Interviewer: This site on a substrate-binding periplasmic protein from Terasakiella mixes aromatic and aliphatic side chains with charged groups and exposed backbone. A binder has to cover the greasy parts while compensating the polar groups for any water it displaces. Ours is a nanobody, numbered sequentially along its chain, as is the target.

The target sequence: MKVLAYLFLFHCCFAFTESRATGLTFYTEHFPPYSYVENGSEELKGISVEIVNEILKRTKFSHSVRLLPWNRAYELTLTHKNACLFSTGRTADREPLFKWISPFTEVSMVLFSQKVNPIKINSLEELEHYRIGGYLGDAAANYLMDHNISIENVTNNFFNIKKLEKGRIDLWATGELAGLQIAQKAGYANLHKAYTLMTLPGGIACNRQTDDILIARMQDELKTLYDEGFIAQVYQRYMPELTIPSY

The starting nanobody: EVQLVESGGGVVQPGRSLRLSCAASGFTFSNYVMHWVRQAPGKGLEWIGNIHSEGITRYNPSLKSLVTISRDDSTNTLYLQMNSLRAEDTAIYYCAKDKKPSGLFHVFYEMDYWGKGTLVTVSS

Predicted structure:
């Protein structure tokens, strides 16, 4: 009893002191449905926001979470100890710049077909038989061109839904999120994901001077959230059509 | 109003180098992904590449070894350096602004404003 009371009091005093001295600052950018504020609100919402908040709740780390323009959030995270940036793509260029807690976000480049006439793609070689619509400069379009696959590019991605609907293209090459958002805005539910061209995982990127113990604890909580099904439940609430990252 | 003005085009001999500029105004240049696109006579638009607000570049794989994109946020200027120019590099060269300021995942593009272009003619 008395030993437990001392440990509890010591832990409380120690936690209070360390929270003031080692608080984490989290930044993100407007990127719905992952991180955003609604008009007239100061409340930060989104898939990544809920996951980050739950991690921080479970670790009991003192923290703040702020939405900023990208270049400011990126600069602060590169230059300030205990600064972290989340919903961040974990690219080869960024890998050595940060310490990571990932994955819990993912962007994919995909091929959509009509749902009522689904097309099954097993390899890139099969694509030579199809009319493929894309968007000029898009990563999906560039990926296909790099693999010598012919593509019909437009400069307004809304035209690709019309082309797909009218059978002028068989497949629509696009980012998964962008395609789903365009379809939702157009009231078009007739999409089938025929193939995934590539994926880019993401998560939390922390300043290199952040204590490795803090990084490891956040990563452990992320694993626990996957094991409990929490990640899937969050995605289901915001956008059930999105691909959920695999741990 | 968003304005993009390309310059530096002209007639250049094969094998030479050329640097194009794009002067930007009417938006916070440093927050946006900027693109270079070209159109050869009688051909469709060809994306050359882009540069993100954090300075990371992406290139059309077929042009990657021939071009370098840079930006100077203090002067709101986008640059395209082209080396070892060939006759097939004859085109109108455009700069374009991406619609969304984005850095979290640098693969989502939607160009909303374009310059009028500058003509590059590679000719002996």
């Amino acid at each position: 009893m008395k030993v437990l009371a001392y440990l509890f009091l010591f832990h409380c005093c120690f936690a209070f002191t360390e929270s003031r001295a080692t608080g984490l600052t989290f930044y993100t950018e407007h990127f719905p449905p992952y991180s955003y504020v609604e008009n007239g609100s100061e409340e930060l919402k989104g898939i990544s926001v809920e996951i980050v908040n739950e991690i921080l709740k479970r670790t009991k780390f003192s923290h703040s979470v702020r939405l900023l323009p990208w270049n400011r959030a990126y600069e602060l995270t590169l230059t300030h100890k205990n600064a972290c940036l989340f919903s961040t793509g974990r690219t080869a260029d960024r890998e050595p710049l940060f310490k990571w807690i990932s994955p819990f976000t993912e962007v994919s480049m995909v091929l959509f077909s009509q749902k009522v006439n689904p097309i099954k793609i097993n390899s890139l070689e099969e694509l030579e038989h199809y009319r493929i619509g894309g968007y000029l400069g898009d990563a999906a379009a560039n990926y296909l061109m790099d693999h010598n696959i012919s593509i019909e590019n437009v400069t307004n991605n809304f035209f690709n839904i019309k082309k797909l609907e009218k059978g002028r293209i068989d497949l629509w090459a696009t980012g998964e999120l962008a395609g789903l958002q365009i379809a939702q805005k157009a009231g078009y539910a007739n999409l089938h994901k025929a193939y995934t061209l590539m994926t880019l995982p993401g998560g939390i990127a922390c300043n290199r001077q952040t204590d490795d113990i803090l990084i490891a604890r956040m990563q452990d909580e992320l694993k626990t959230l996957y094991d409990e099904g929490f990640i899937a439940q969050v995605y289901q609430r915001y956008m059930p059509e999105l691909t959920i990252p695999s741990y | 109003e968003v304005q993009l003005v390309e310059s530096g085009g002209g007639v250049v001999q094969p094998g030479r180098s050329l640097r194009l500029s794009c002067a930007a105004s009417g938006f916070t240049f440093s927050n946006y992904v900027m693109h270079w696109v070209r159109q050869a006579p009688g051909k469709g638009l060809e994306w050359i590449g882009n540069i993100h607000s954090e300075g990371i570049t992406r290139y059309n794989p077929s042009l990657k070894s021939l071009v370098t994109i840079s930006r100077d946020d203090s002067t709101n200027t986008l640059y395209l350096q082209m080396n070892s120019l060939r006759a097939e590099d004859t085109a109108i060269y455009y700069c374009a602004k991406d619609k969304k300021p984005s850095g979290l995942f640098h693969v989502f593009y939607e160009m909303d404003y374009w310059g009028k272009g500058t003509l590059v003619t590679v000719s002996s």

What kind of evidence do we have?

Designer: The structures and the outcomes are all computed predictions about the interface, not measurements.

Interviewer: The first round changes the binder's phenylalanine 108 to asparagine, in CDR3. What happens?

Designer: Predicted affinity increases greatly, and this becomes the working design. Phe108 lies against the target's Val107 and Gly175, whereas Asn108 only grazes target Ala178. Those contacts alone don't explain the gain, though a small polar side chain may be easier to accommodate here than a ring.

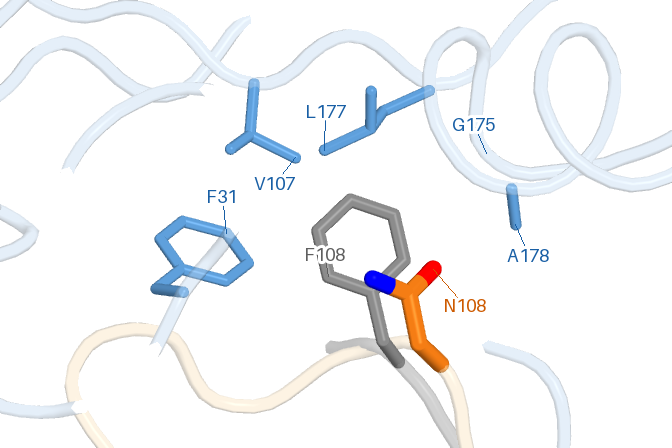
Phenylalanine 108 (gray) to asparagine (orange), with target residues in blue, including Val107, Gly175 and Ala178. Throughout, dashed lines are the polar contacts of just the one model drawn; the text counts only contacts that most of the models share.

Interviewer: What about glutamate 54 to tryptophan, in CDR2?

Designer: It is expected to hurt badly, so glutamate stays. Glu54 rests against the target's Trp70 and Tyr74 and forms a salt bridge with its Arg94. With tryptophan, no reliable binding arrangement emerges. Losing the charge and adding bulk are both plausible causes.

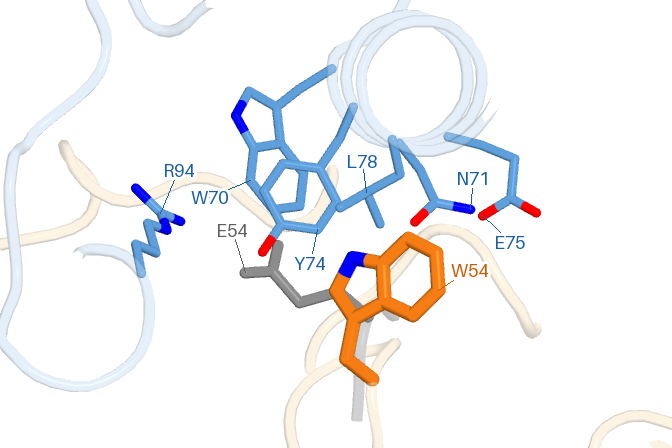
Glutamate 54 to tryptophan, near target Trp70, Tyr74 and Arg94.

Interviewer: And leucine 104 to glycine, in CDR3?

Designer: It comes out ahead in the prediction and is kept. Leu104 touches the target's Glu29, Phe31, Trp70, Leu85, Ser87 and Thr88. Glycine gives up that packing but retains the backbone hydrogen bonds to target Glu29, Arg94 and Gly89. Elsewhere, binder His52 settles against target Trp70 and binder Asn108 against target Ala178, while binder Gly103 loses its bond to Arg94. This suggests that the backbone does the important work at 104.

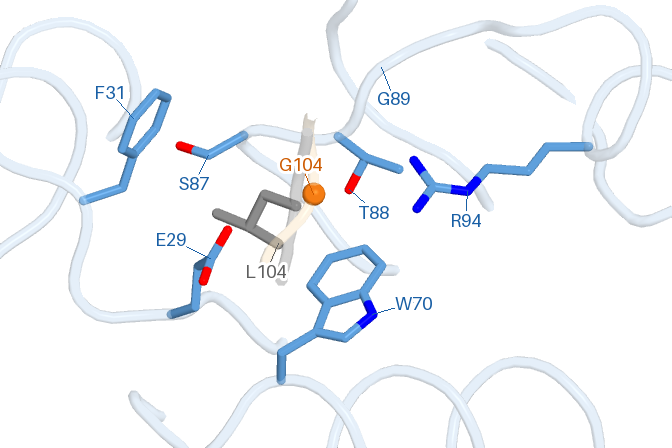
Leucine 104 to glycine, among target Glu29, Phe31, Trp70, Gly89 and Arg94.

Interviewer: How does glycine 104 to aspartate fare together with asparagine 108 to arginine?

Designer: The pair is strongly disfavored by the calculation and is dropped. In the working design, Gly104 makes its backbone bonds, while Asn108 contacts target Ala178 and bonds through its backbone to target Asp138. The variant cannot be placed with confidence. Both edits add size and charge, and either could be responsible.

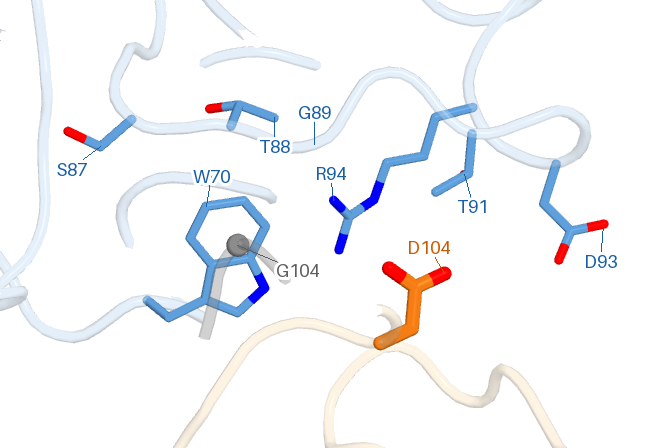
Glycine 104 to aspartate, laid onto the earlier design's pose beside target Trp70, Gly89, Asp93 and Arg94.

Interviewer: Next come asparagine 31 to proline, in CDR1, and arginine 58 to asparagine, in CDR2. What is the result?

Designer: Together they are expected to enhance affinity, and both join the working design. Asn31's hydrogen bond to target Asn71 gives way to a faint touch from proline. Arg58's salt bridge with target Asp93 disappears, and Asn58 finds no lasting partner. Binder His52 also leaves target Trp70.

The gains lie in CDR3: Gly103 regains its bond to target Arg94, Phe105 reaches target Ser87, and the binder's Val107 pairs backbone to backbone with target Ala139. The loop may sit better, but neither edit can take the credit alone.

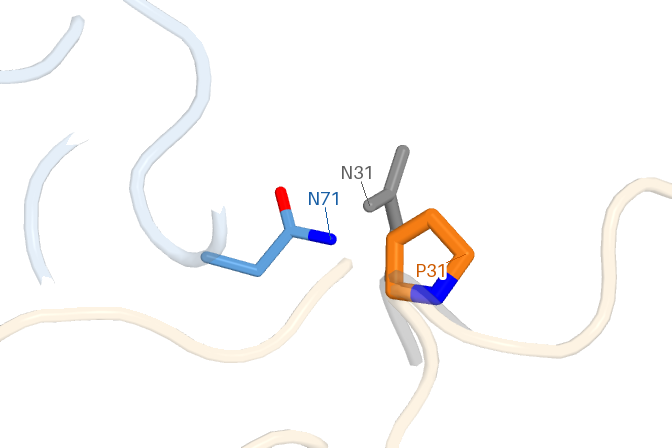
Asparagine 31 to proline, beside target Asn71.

Interviewer: What does glycine 104 to threonine do?

Designer: Predicted affinity decreases sharply, so glycine remains. No dependable complex replaces the one with Gly104 bonded to target Glu29, Gly89 and Arg94. Size alone is an unlikely cause, since the larger leucine makes those same bonds. Threonine branches right beside the backbone, which may disturb their geometry.

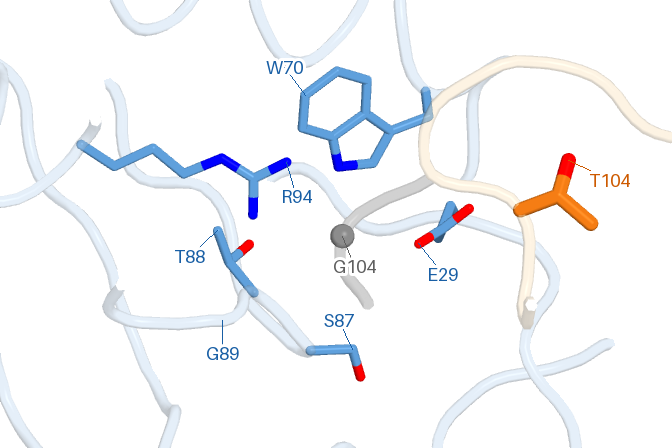
Glycine 104 to threonine, laid onto the earlier design's pose near target Glu29, Gly89 and Arg94.

Interviewer: Suppose the binder changes proline 31 to aspartate and, in CDR3, phenylalanine 105 to leucine?

Designer: That comes out behind in the prediction, and neither edit is kept. Asp31 hydrogen-bonds to target Asn71, which proline only brushes, and the backbone of binder Ser30 bonds there too. Phe105, however, fills a pocket formed by the target's Phe31, Ser87, Thr88, Gly89, Thr105, Val107, Leu200, Pro201 and Gly202. Leucine keeps only Phe31, Ser87 and Val107, and adds target Tyr34. Poorer filling may outweigh the new bonds, though the two edits aren't separated.

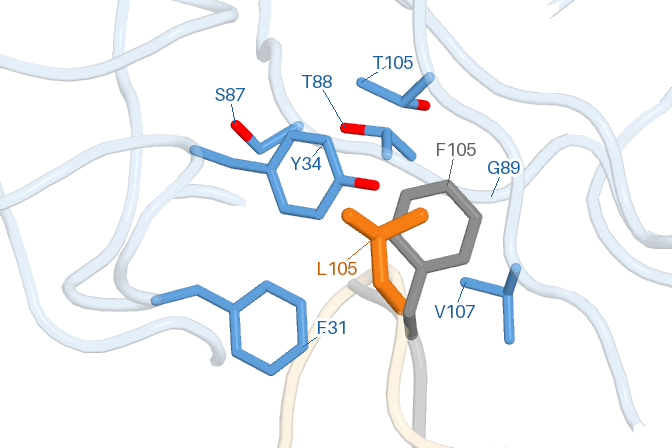
Phenylalanine 105 to leucine, with target Phe31, Tyr34, Ser87 and Val107.

Interviewer: And phenylalanine 105 to leucine combined with glutamate 54 to aspartate?

Designer: This is expected to reduce affinity greatly, leaving the working design unchanged. Leucine again reaches less of the pocket. Asp54 still touches target Tyr74 but loses Trp70 and the salt bridge with Arg94. It has the same charge on a shorter side chain, so reach probably matters, although this round doesn't isolate that cost.

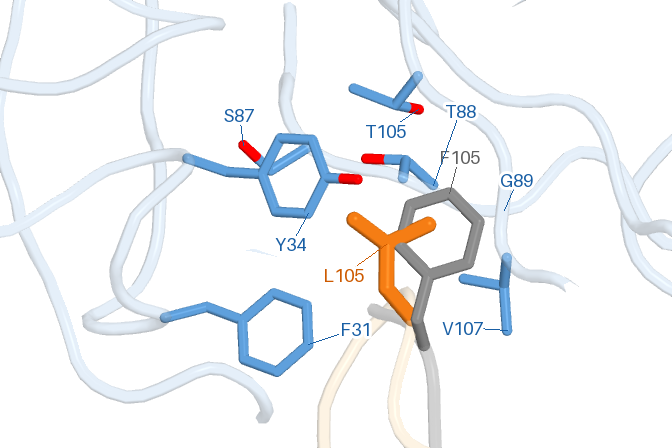
Phenylalanine 105 to leucine, near target Phe31, Ser87, Thr88 and Gly89.

Interviewer: How about glycine 104 to tyrosine?

Designer: It comes out far behind in the prediction and is set aside. The binder's placement becomes uncertain, so the backbone bonds to target Glu29, Gly89 and Arg94 can no longer be assumed. A large, rigid ring may not fit where glycine or the more adaptable leucine does.

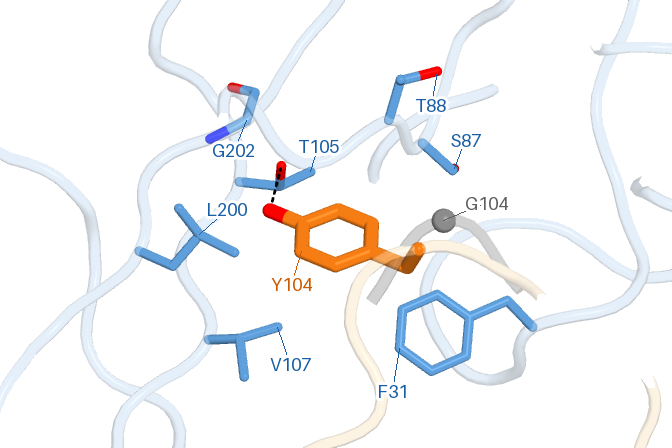
Glycine 104 to tyrosine, with target Phe31, Ser87, Val107 and Leu200.

Interviewer: One position earlier in CDR3, what follows from glycine 103 to isoleucine?

Designer: It is expected to hurt severely, and Gly103 stays. Glycine bonds through its backbone to target Arg94, while the isoleucine variant yields no trustworthy complex. A branched side chain may crowd the site or prevent the bend this loop needs.

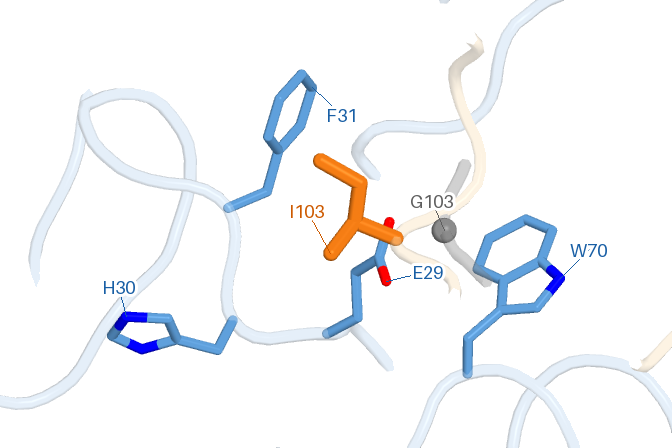
Glycine 103 to isoleucine, near target Glu29, His30, Phe31 and Trp70.

Interviewer: Back in CDR2, what about serine 53 to arginine?

Designer: The calculation strongly disfavors it, so serine is retained. Ser53 lightly touches target Trp70 and Asn71. Arginine leans on Asn71, but target Asp138 loses its packing with binder Asn108 and its bond to the backbone of binder Tyr109. The longer side chain may shift the nanobody at CDR3's expense.

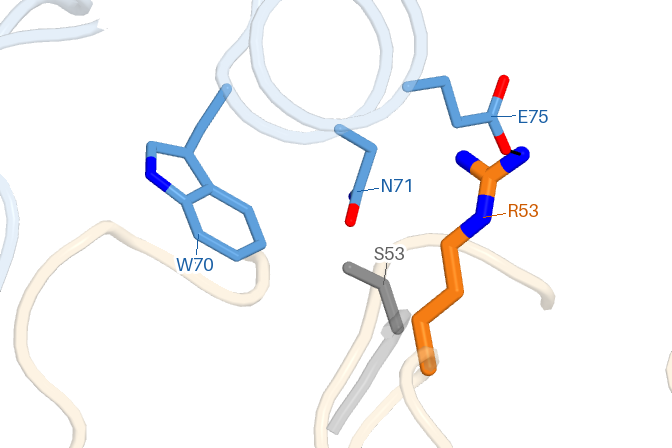
Serine 53 to arginine, beside target Trp70, Asn71 and Glu75.

Interviewer: And glutamate 110 to methionine, in CDR3?

Designer: Predicted affinity decreases, and the edit is left out. Both residues only skim target Tyr135, so the local contact explains little. Binder Asn108, though, loses its packing against target Asp138 and its hydrogen bond to target Thr174, which suggests an indirect effect on the loop.

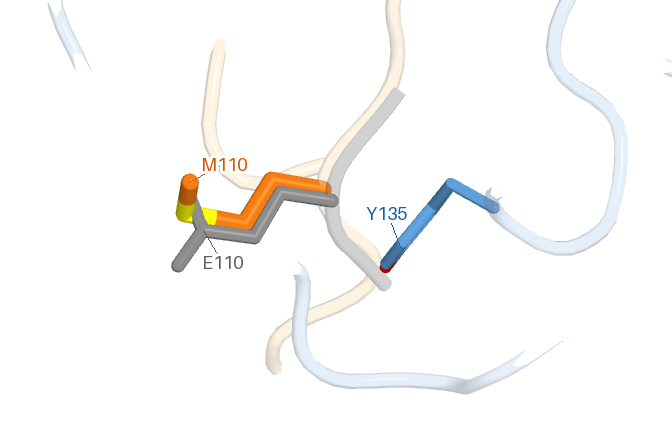
Glutamate 110 to methionine, next to target Tyr135.

Interviewer: What happens with glycine 103 to alanine plus asparagine 108 to glycine?

Designer: The pair is expected to reduce affinity by a wide margin, and neither is carried forward. Ala103 preserves the backbone bond to target Arg94. Asn108 in the working design hydrogen-bonds to the target's Asp138, Thr174 and Gly175 backbone, and sits against Asp138 and Ala178, whereas Gly108 merely brushes target Tyr135 and Asp138. Binder Val107 also lets go of target Ala139, and binder Tyr109 of target Gly137. Losing this network is a plausible cause, but alanine may contribute.

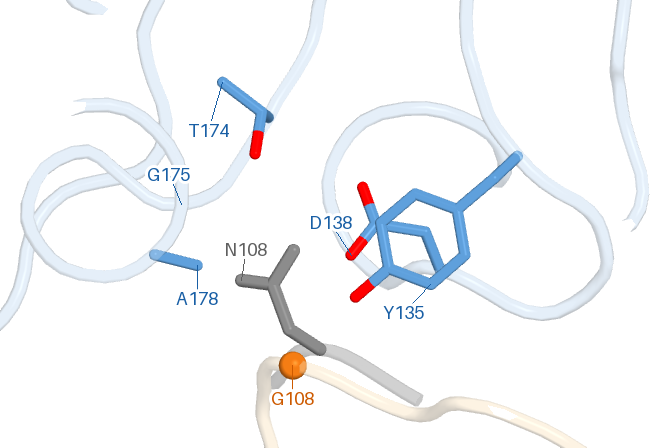
Asparagine 108 to glycine, among target Asp138, Thr174, Gly175 and Ala178.

Interviewer: How does tyrosine 109 to phenylalanine fare, also in CDR3?

Designer: It comes out far behind in the prediction, so tyrosine stays. Tyr109 lies on target Gly137 and Asp138, with a backbone bond to Asp138. Phe109 makes only glancing contact with those residues and target Tyr135, and binder Asn108 loses its hold on target Asp138 and Thr174. The hydroxyl may help position the loop, though the contacts don't show how.

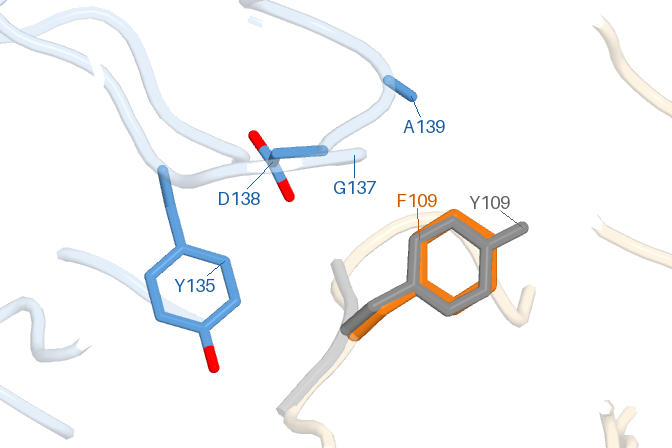
Tyrosine 109 to phenylalanine, with target Tyr135, Gly137, Asp138 and Ala139.

Interviewer: Which design stands best overall?

Designer: The one carrying asparagine 31 to proline, arginine 58 to asparagine, leucine 104 to glycine and phenylalanine 108 to asparagine. It comes out far ahead of the start in the prediction, with a confidently modelled interface.

Its sequence: EVQLVESGGGVVQPGRSLRLSCAASGFTFSPYVMHWVRQAPGKGLEWIGNIHSEGITNYNPSLKSLVTISRDDSTNTLYLQMNSLRAEDTAIYYCAKDKKPSGGFHVNYEMDYWGKGTLVTVSS

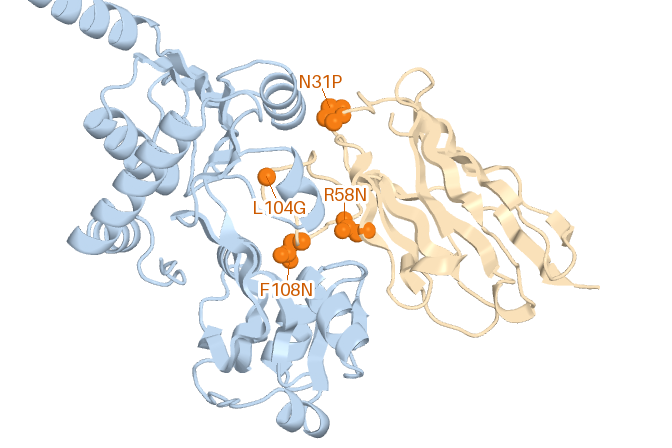
The whole final complex, with the target pale blue, the binder pale orange and the side chains that differ from the start as orange spheres.

Interviewer: So what does this target want from a binder?

Designer: The predictions favor a CDR3 that brings its backbone close to the target, with glycines at 103 and 104 presenting it to target Glu29, Gly89 and Arg94. They favor phenylalanine filling the pocket at 105, a small polar amide at 108 for target Asp138 and Thr174, and tyrosine at 109. Glutamate is preferred to methionine at 110, and at 54 it has the charge and length to reach target Arg94. The binder's framework residues Val37, Leu45 and Trp47 cover target Leu136 with hydrophobic side chains, though no round varies them.

The calculations argue against isoleucine at 103, threonine or tyrosine at 104, bulky replacements at 53 and 54, and removing the hydroxyl at 109. Shortening 54 or 105 also looks unfavorable, although that evidence comes from paired edits. Overall, they favor keeping CDR3 well seated, even at the cost of an individual side-chain contact.